Scientist: The target is the crossover junction endodeoxyribonuclease RusA from Gammaproteobacteria, possibly just one domain of it.

Target sequence: MYRLVLPFPPSNNTYYRHVDNKVVLSKKGRLYKADVAKVLESYGYARLMIDKPVICRLELYRPDKKKKWDSDNYFKGVYDSLSHAGFWVDDHLVVESQARKMEPDGLGRVVVNVDYDMGNTF

Starting minibinder, 66 residues: NDDDDDEDEEALVAFAARLLQEFEGDEEIVAAANSPEGRRYRRRHRGRNMYVILALARMALARARQ

A model of the two together, with the target as the first chain:
């Protein structure tokens, strides 16, 4: 239903950092969140506020040629940033998350595909 | 020099606006962003993501149509 192209996210461990038993946004996390908000405004989705269950699929295009990395380390930064940008009410609405490594082509990004979860809910 | 970053951003936004007006496909936009011209703008802009620049270009084009 929705397709977004966002900057390649920082990993979960880079988006957050740990300080004295607290989990806080890093500087990279704050910058990413602000960038995502701008991108959402340009799509016209900044006040979309999806309030129904969704399936979210990420296509991850690294900006580098790194060969060894975990595809599941990028959800938190993307989801938190989309919530902040007003795409959905809360990311607890995501009932299925998928991430796929894509062949790098020199332009780092994440493609976010979001569909309503209509067919399998009980 | 180091003081021409604002000029480089305006040029990159103008470049991105041309791409949005000329091309409808993401693959063509990716190819143009990886061209020698596109790489020059991205390199001089250090840390400014092309998809943020495309967002600024979309908003600039929308304002121009008002």
């Amino acid at each position: 239903m929705y397709r977004l192209v966002l900057p390649f996210p920082p990993s979960n461990n880079t988006y957050y950092r740990h300080v004295d038993n607290k989990v806080v946004l890093s500087k990279k996390g704050r910058l990413y969140k602000a960038d995502v908000a701008k991108v959402l405004e340009s799509y016209g989705y900044a006040r979309l506020m999806i309030d129904k269950p969704v399936i979210c699929r990420l296509e991850l295009y690294r900006p580098d040629k790194k060969k060894k990395w975990d595809s599941d380390n990028y959800f938190k930064g993307v989801y938190d940033s989309l919530s902040h940008a007003g795409f959905w009410v809360d990311d607890h609405l995501v009932v299925e998350s998928q991430a796929r490594k894509m062949e790098p082509d020199g332009l780092g990004r994440v493609v976010v595909n979001v569909d309503y979860d209509m067919g399998n809910t009980f | 020099n180091d003081d021409d970053d604002d000029e480089d951003e305006e040029a990159l936004v103008a470049f991105a606006a041309r791409l949005l007006q000329e091309f409808e496909g993401d693959e063509e936009i990716v190819a143009a962003a990886n061209s020698p011209e596109g790489r020059r703008y991205r390199r001089r802009h250090r840390g400014r993501n092309m998809y943020v620049i495309l967002a600024l270009a979309r908003m600039a084009l929308a304002r121009a149509r008002q």

How does the binder sit?

Colleague: Its helices 2 and 3 meet the target loop carrying D105 and L107. Helix 4 runs from the target's V5 and R109 to the target helix spanning D35 to S42. All structures and outcomes here are computed predictions, unchecked by experiment.

Scientist: The best design so far is always our reference. How does affinity compare with N49I and Y51T?

Colleague: Much lower, as predicted. The binder's loop residue N49 rests on target P7, and Y51, in helix 4, on target V5, L107 and R109. The variant has no reliable pose, and either change could be responsible.

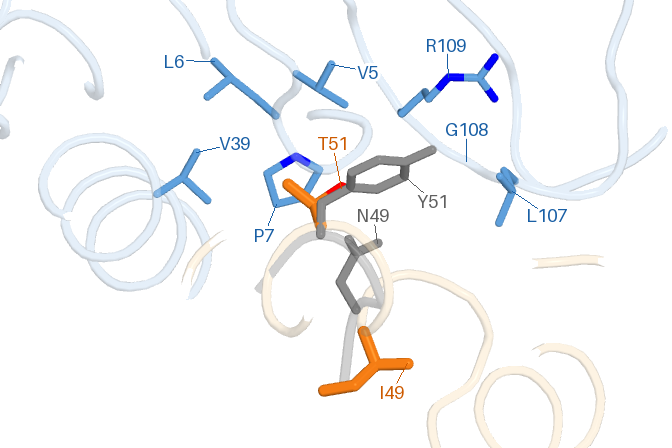
N49I and Y51T near target V5, P7, L107 and R109, with old side chains gray, new ones orange and target residues blue. Here and below, any dashes link polar atoms that lie close in one sampled model; the description keeps to bonds found in a majority of the models.

Scientist: Do A33F and R58L make the binder stickier?

Colleague: No, far less sticky in the prediction, with no dependable pose. A33 in helix 2 touches target L107, and R58 in helix 4 hydrogen-bonds to target S42. Leucine cannot supply that bond, and phenylalanine may be too bulky.

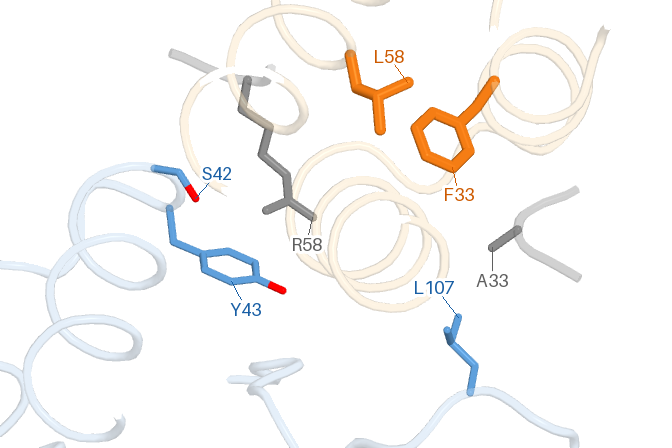
A33F and R58L, overlaid on the reference pose, with target S42, Y43 and L107.

Scientist: With N34D, is binding tightened or loosened?

Colleague: Greatly loosened, by the look of the prediction, and the pose becomes uncertain. N34 in helix 2 hydrogen-bonds to the backbone of target D105. Aspartate probably suffers from lacking the amide's donor and bringing negative charge near an acidic residue.

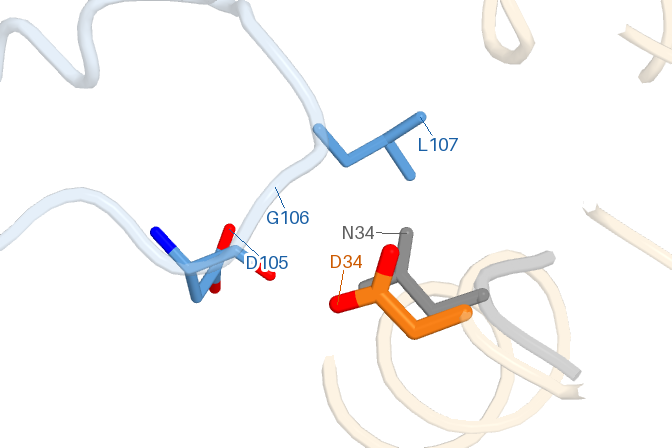
N34D, overlaid on the reference pose, beside target D105, G106 and L107.

Scientist: Will N49W let it engage more strongly?

Colleague: No, less strongly is the expectation. No convincing pose emerges, so I can only infer that the spot against target P7 suits a small amide better than a large ring.

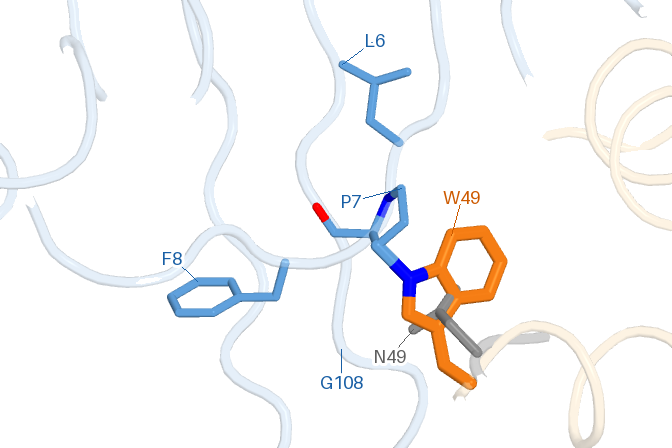
N49W near target L6, P7 and F8.

Scientist: Tighter or looser after V52Q?

Colleague: Much looser, computationally, with no settled pose. V52 in helix 4 lies against target D35, where a longer polar side chain may fit less well than compact valine.

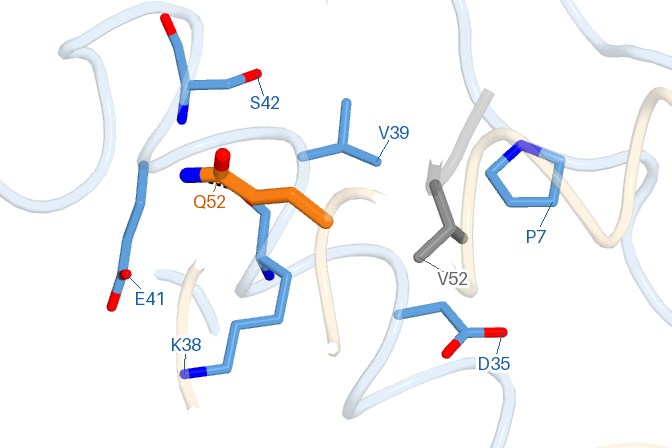
V52Q near target D35, K38 and V39.

Scientist: What does N49E do to affinity?

Colleague: Predicted affinity falls sharply, and the binder cannot be placed reliably. With both glutamate and tryptophan losing, the site by target P7 seems to prefer something small and neutral.

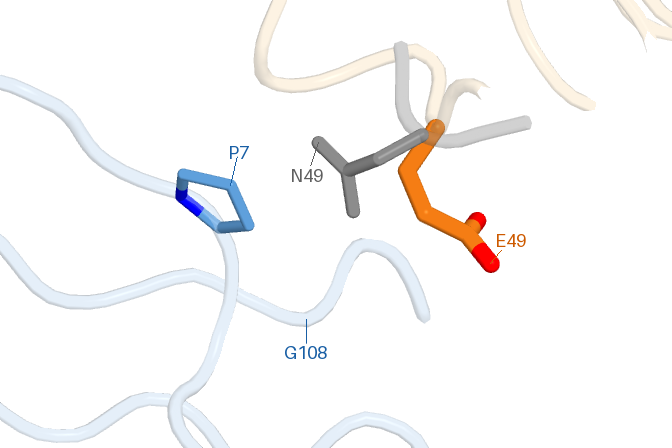
N49E near target P7 and G108.

Scientist: Is A55W any stickier?

Colleague: No, it is modelled as far less sticky. A55 in helix 4 sits against target V39. There is no trustworthy new pose, but tryptophan plausibly needs more room than these helices leave.

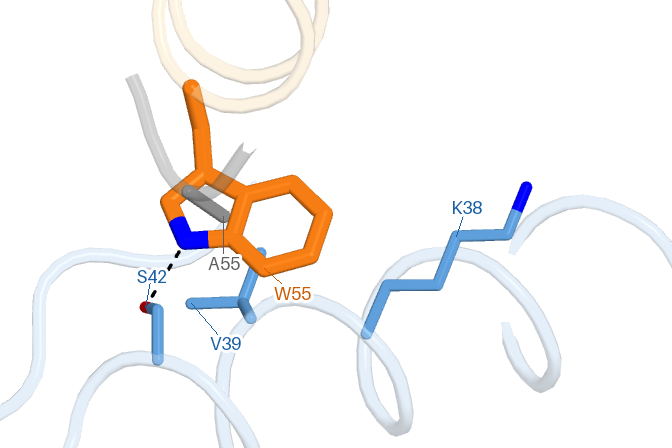
A55W facing target K38, V39 and S42.

Scientist: Does Y51D tighten or loosen things?

Colleague: It loosens predicted binding greatly and leaves the pose unresolved. Aspartate might in principle pair with target R109, but it gives up the ring covering target V5 and L107, which probably matters more.

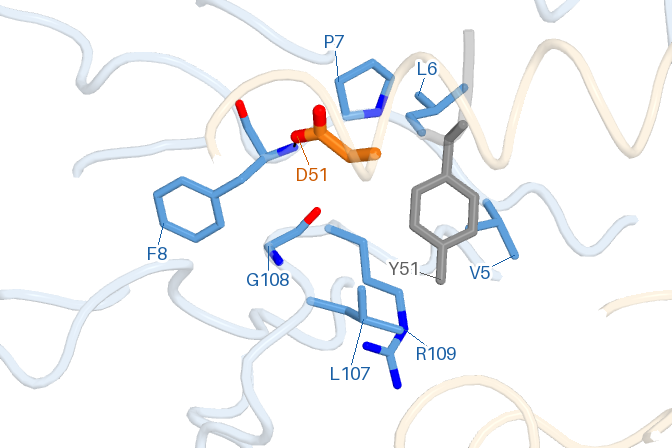
Y51D among target V5, P7, L107 and R109.

Scientist: Would N34L with M59Y engage more strongly?

Colleague: No, far less strongly in the prediction, without a clear pose. Leucine cannot make N34's hydrogen bond to target D105, while tyrosine replaces a flexible helix 4 methionine lying on target E41 and S42. Their effects cannot be separated.

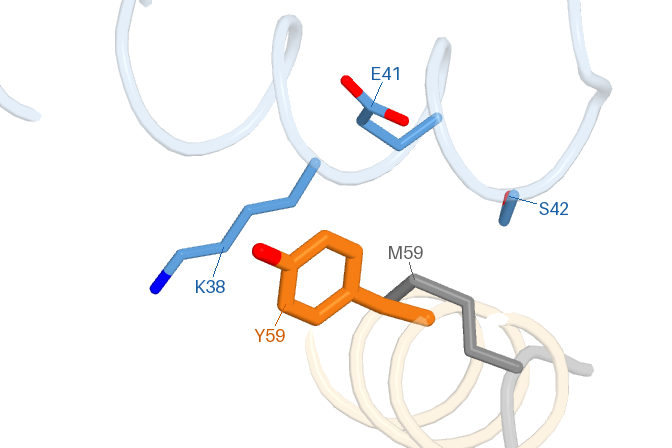
M59Y near target K38, E41 and S42.

Scientist: And V52N, tighter or looser?

Colleague: Predicted to be much looser, again with an uncertain pose. Asparagine is near valine in size, so the contact with target D35 may depend on nonpolar, branched character.

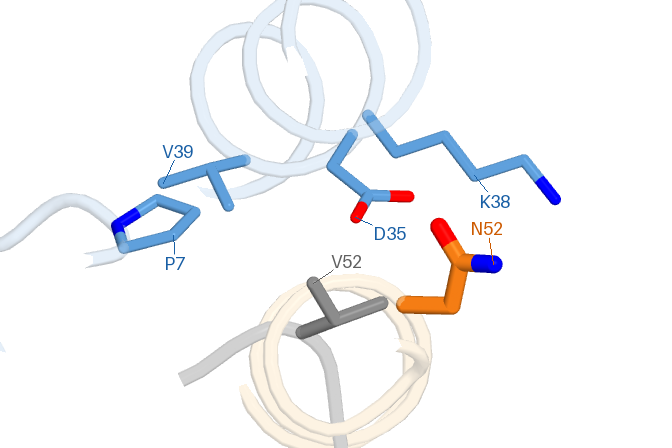
V52N near target P7, D35 and V39.

Scientist: How does affinity compare with E24S and Y51W?

Colleague: Predicted affinity is much higher, and both carry into the new reference. The binder's loop position 24 has no steady target contact before or after. W51 keeps tyrosine's contacts, adds target L6 and P7, and hydrogen-bonds to the backbone of target G108. A broader ring with an NH donor could explain the gain, though neither change appears alone.

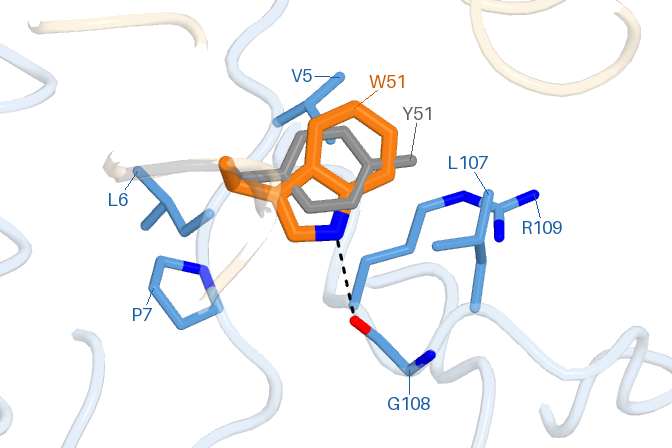
Y51W among target V5, L6, P7, L107, G108 and R109.

Scientist: Do R42K and M50R make that stickier?

Colleague: No, far less sticky as computed, with no firm pose. The binder's R42, in helix 3, hydrogen-bonds to the backbone of target G106 and leans on L107, which M50 in helix 4 only grazes. Lysine may miss that bond, or the new arginine may sit poorly beside a leucine.

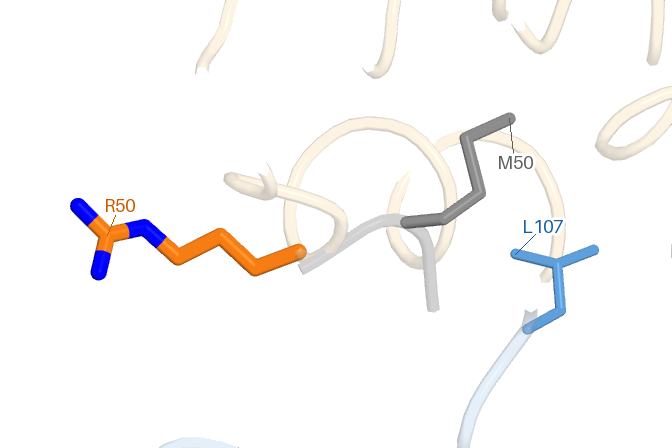
M50R, overlaid on the reference pose, beside target L107.

Scientist: Tightened or loosened with R42E and V52F?

Colleague: Greatly loosened in the prediction, with the placement unclear. Glutamate cannot donate arginine's bond to target G106, and phenylalanine may crowd target D35. Either could be enough.

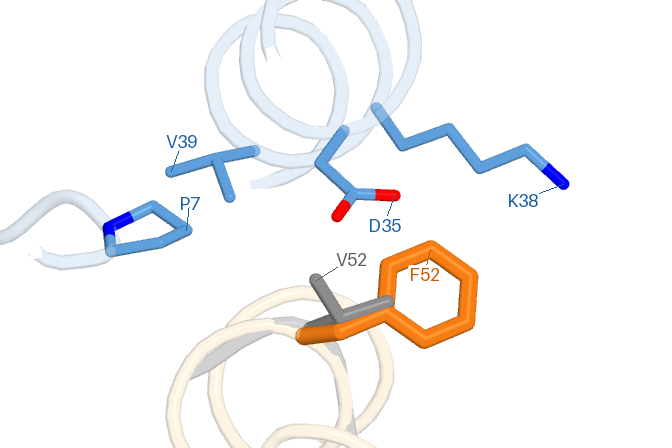
V52F near target D35, K38 and V39.

Scientist: Will R42K with R58F engage more strongly?

Colleague: No, predicted engagement is far weaker, and no pose is dependable. Both arginines hydrogen-bond to the target, at G106 and S42 respectively. Those bonds may matter, but neither arginine is ever replaced alone.

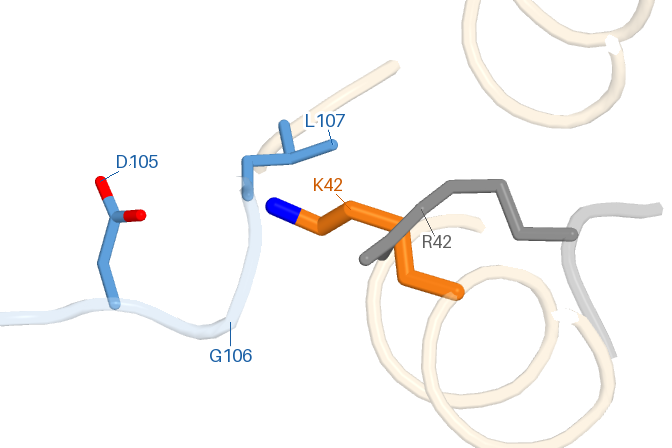
R42K, overlaid on the reference pose, beside target D105, G106 and L107.

Scientist: Tighter or looser after A33L?

Colleague: Much tighter, as modelled, so it joins the reference. Alanine only brushes target L107, whereas leucine nestles against it. Elsewhere, the binder's N49 gains a hydrogen bond to target D35, and its R58 reaches target Y43. Filling that hydrophobic gap seems to seat the whole binder better.

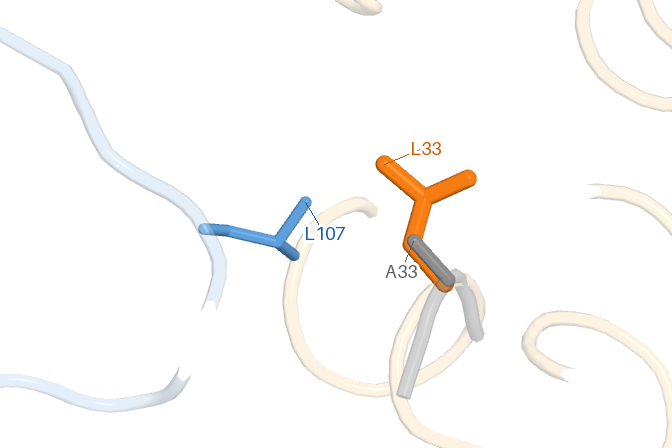
A33L beside target L107.

Scientist: What happens to affinity with D26E?

Colleague: It is predicted to be lower. At this helix 2 position, both acids form a salt bridge with target R3 and touch target V5. But the binder's V30 loses target R109, N49 its bond to target D35, and W51 its contact with target L107. Perhaps the longer side chain nudges the binder aside.

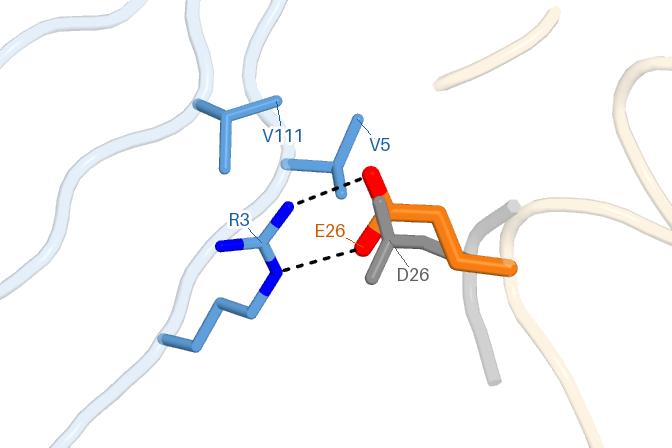
D26E near target R3, V5 and V111.

Scientist: Is A55V stickier?

Colleague: No, far less sticky by prediction. Valine keeps alanine's contacts with target K38 and V39 and adds S42. Yet the binder's R58 no longer rests on target S42 and Y43, and M59 leaves target K38. As with tryptophan, extra bulk probably wedges the helices apart.

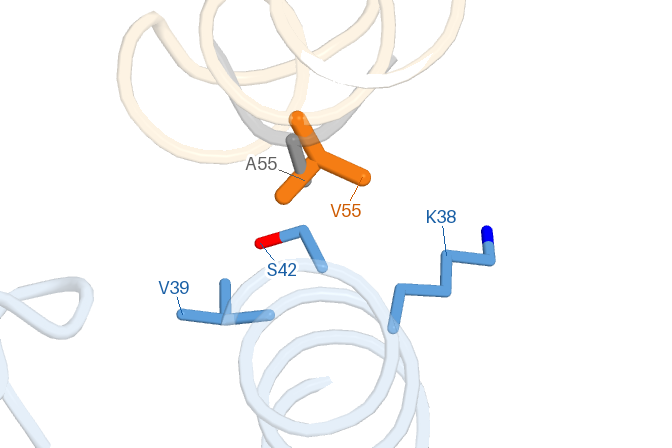
A55V facing target K38, V39 and S42.

Scientist: With Q21E and D26F, tightened or loosened?

Colleague: Greatly loosened, the prediction suggests. Position 21, in helix 1, has no steady target contact either way. F26 still touches target V5 but forfeits the salt bridge to R3. The binder's N49, W51 and R58 also lose target D35, L107 and Y43, respectively. The missing bridge is a likely cause, though Q21E may contribute.

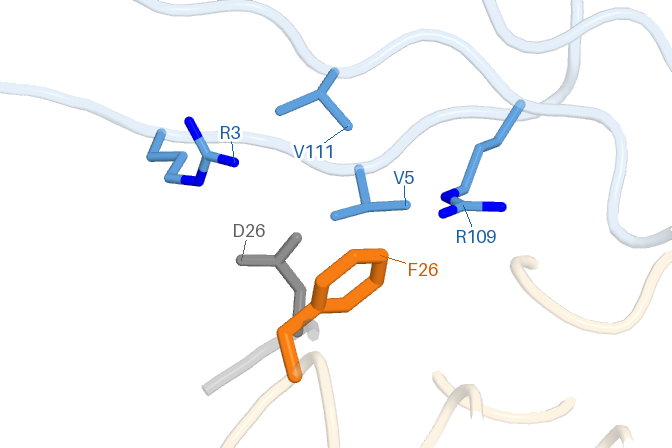
D26F near target R3, V5, R109 and V111.

Scientist: Which design comes out best overall?

Colleague: The one carrying E24S, A33L and Y51W. It is predicted to bind far better than the start, and its modelled interface is confident.

Final sequence: NDDDDDEDEEALVAFAARLLQEFSGDEEIVAALNSPEGRRYRRRHRGRNMWVILALARMALARARQ

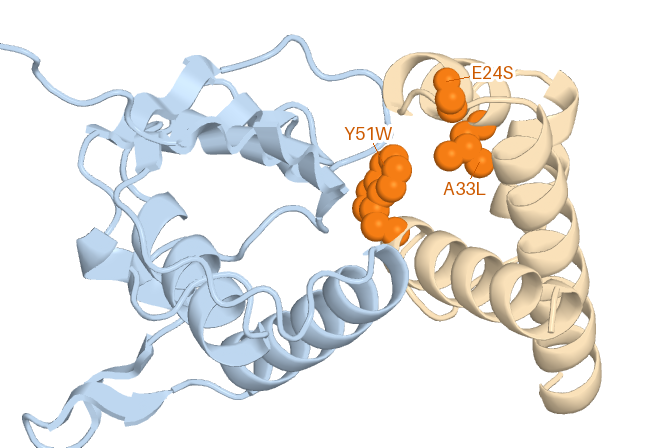
The final complex, with the target pale blue, the binder pale orange and side chains that differ from the start as orange spheres.

Scientist: So what does this target want from a binder?

Colleague: The predictions favor hydrophobic cover around target L107, from the binder's V30, L33, M50 and W51, with that tryptophan also spanning target V5 to P7. They favor hydrogen bonds from the binder's N34, R42 and W51 to the target backbone at D105, G106 and G108, and a short acid at 26 for target R3.

Along the target helix, they favor a small neutral amide at binder position 49, valine at 52 and alanine at 55. R58 and M59 look worth keeping, though they, like R42 and M50, change only in pairs. Avoid added bulk at 26, 49 or 55, polar replacements at 52, and acids at 34, 49 or 51.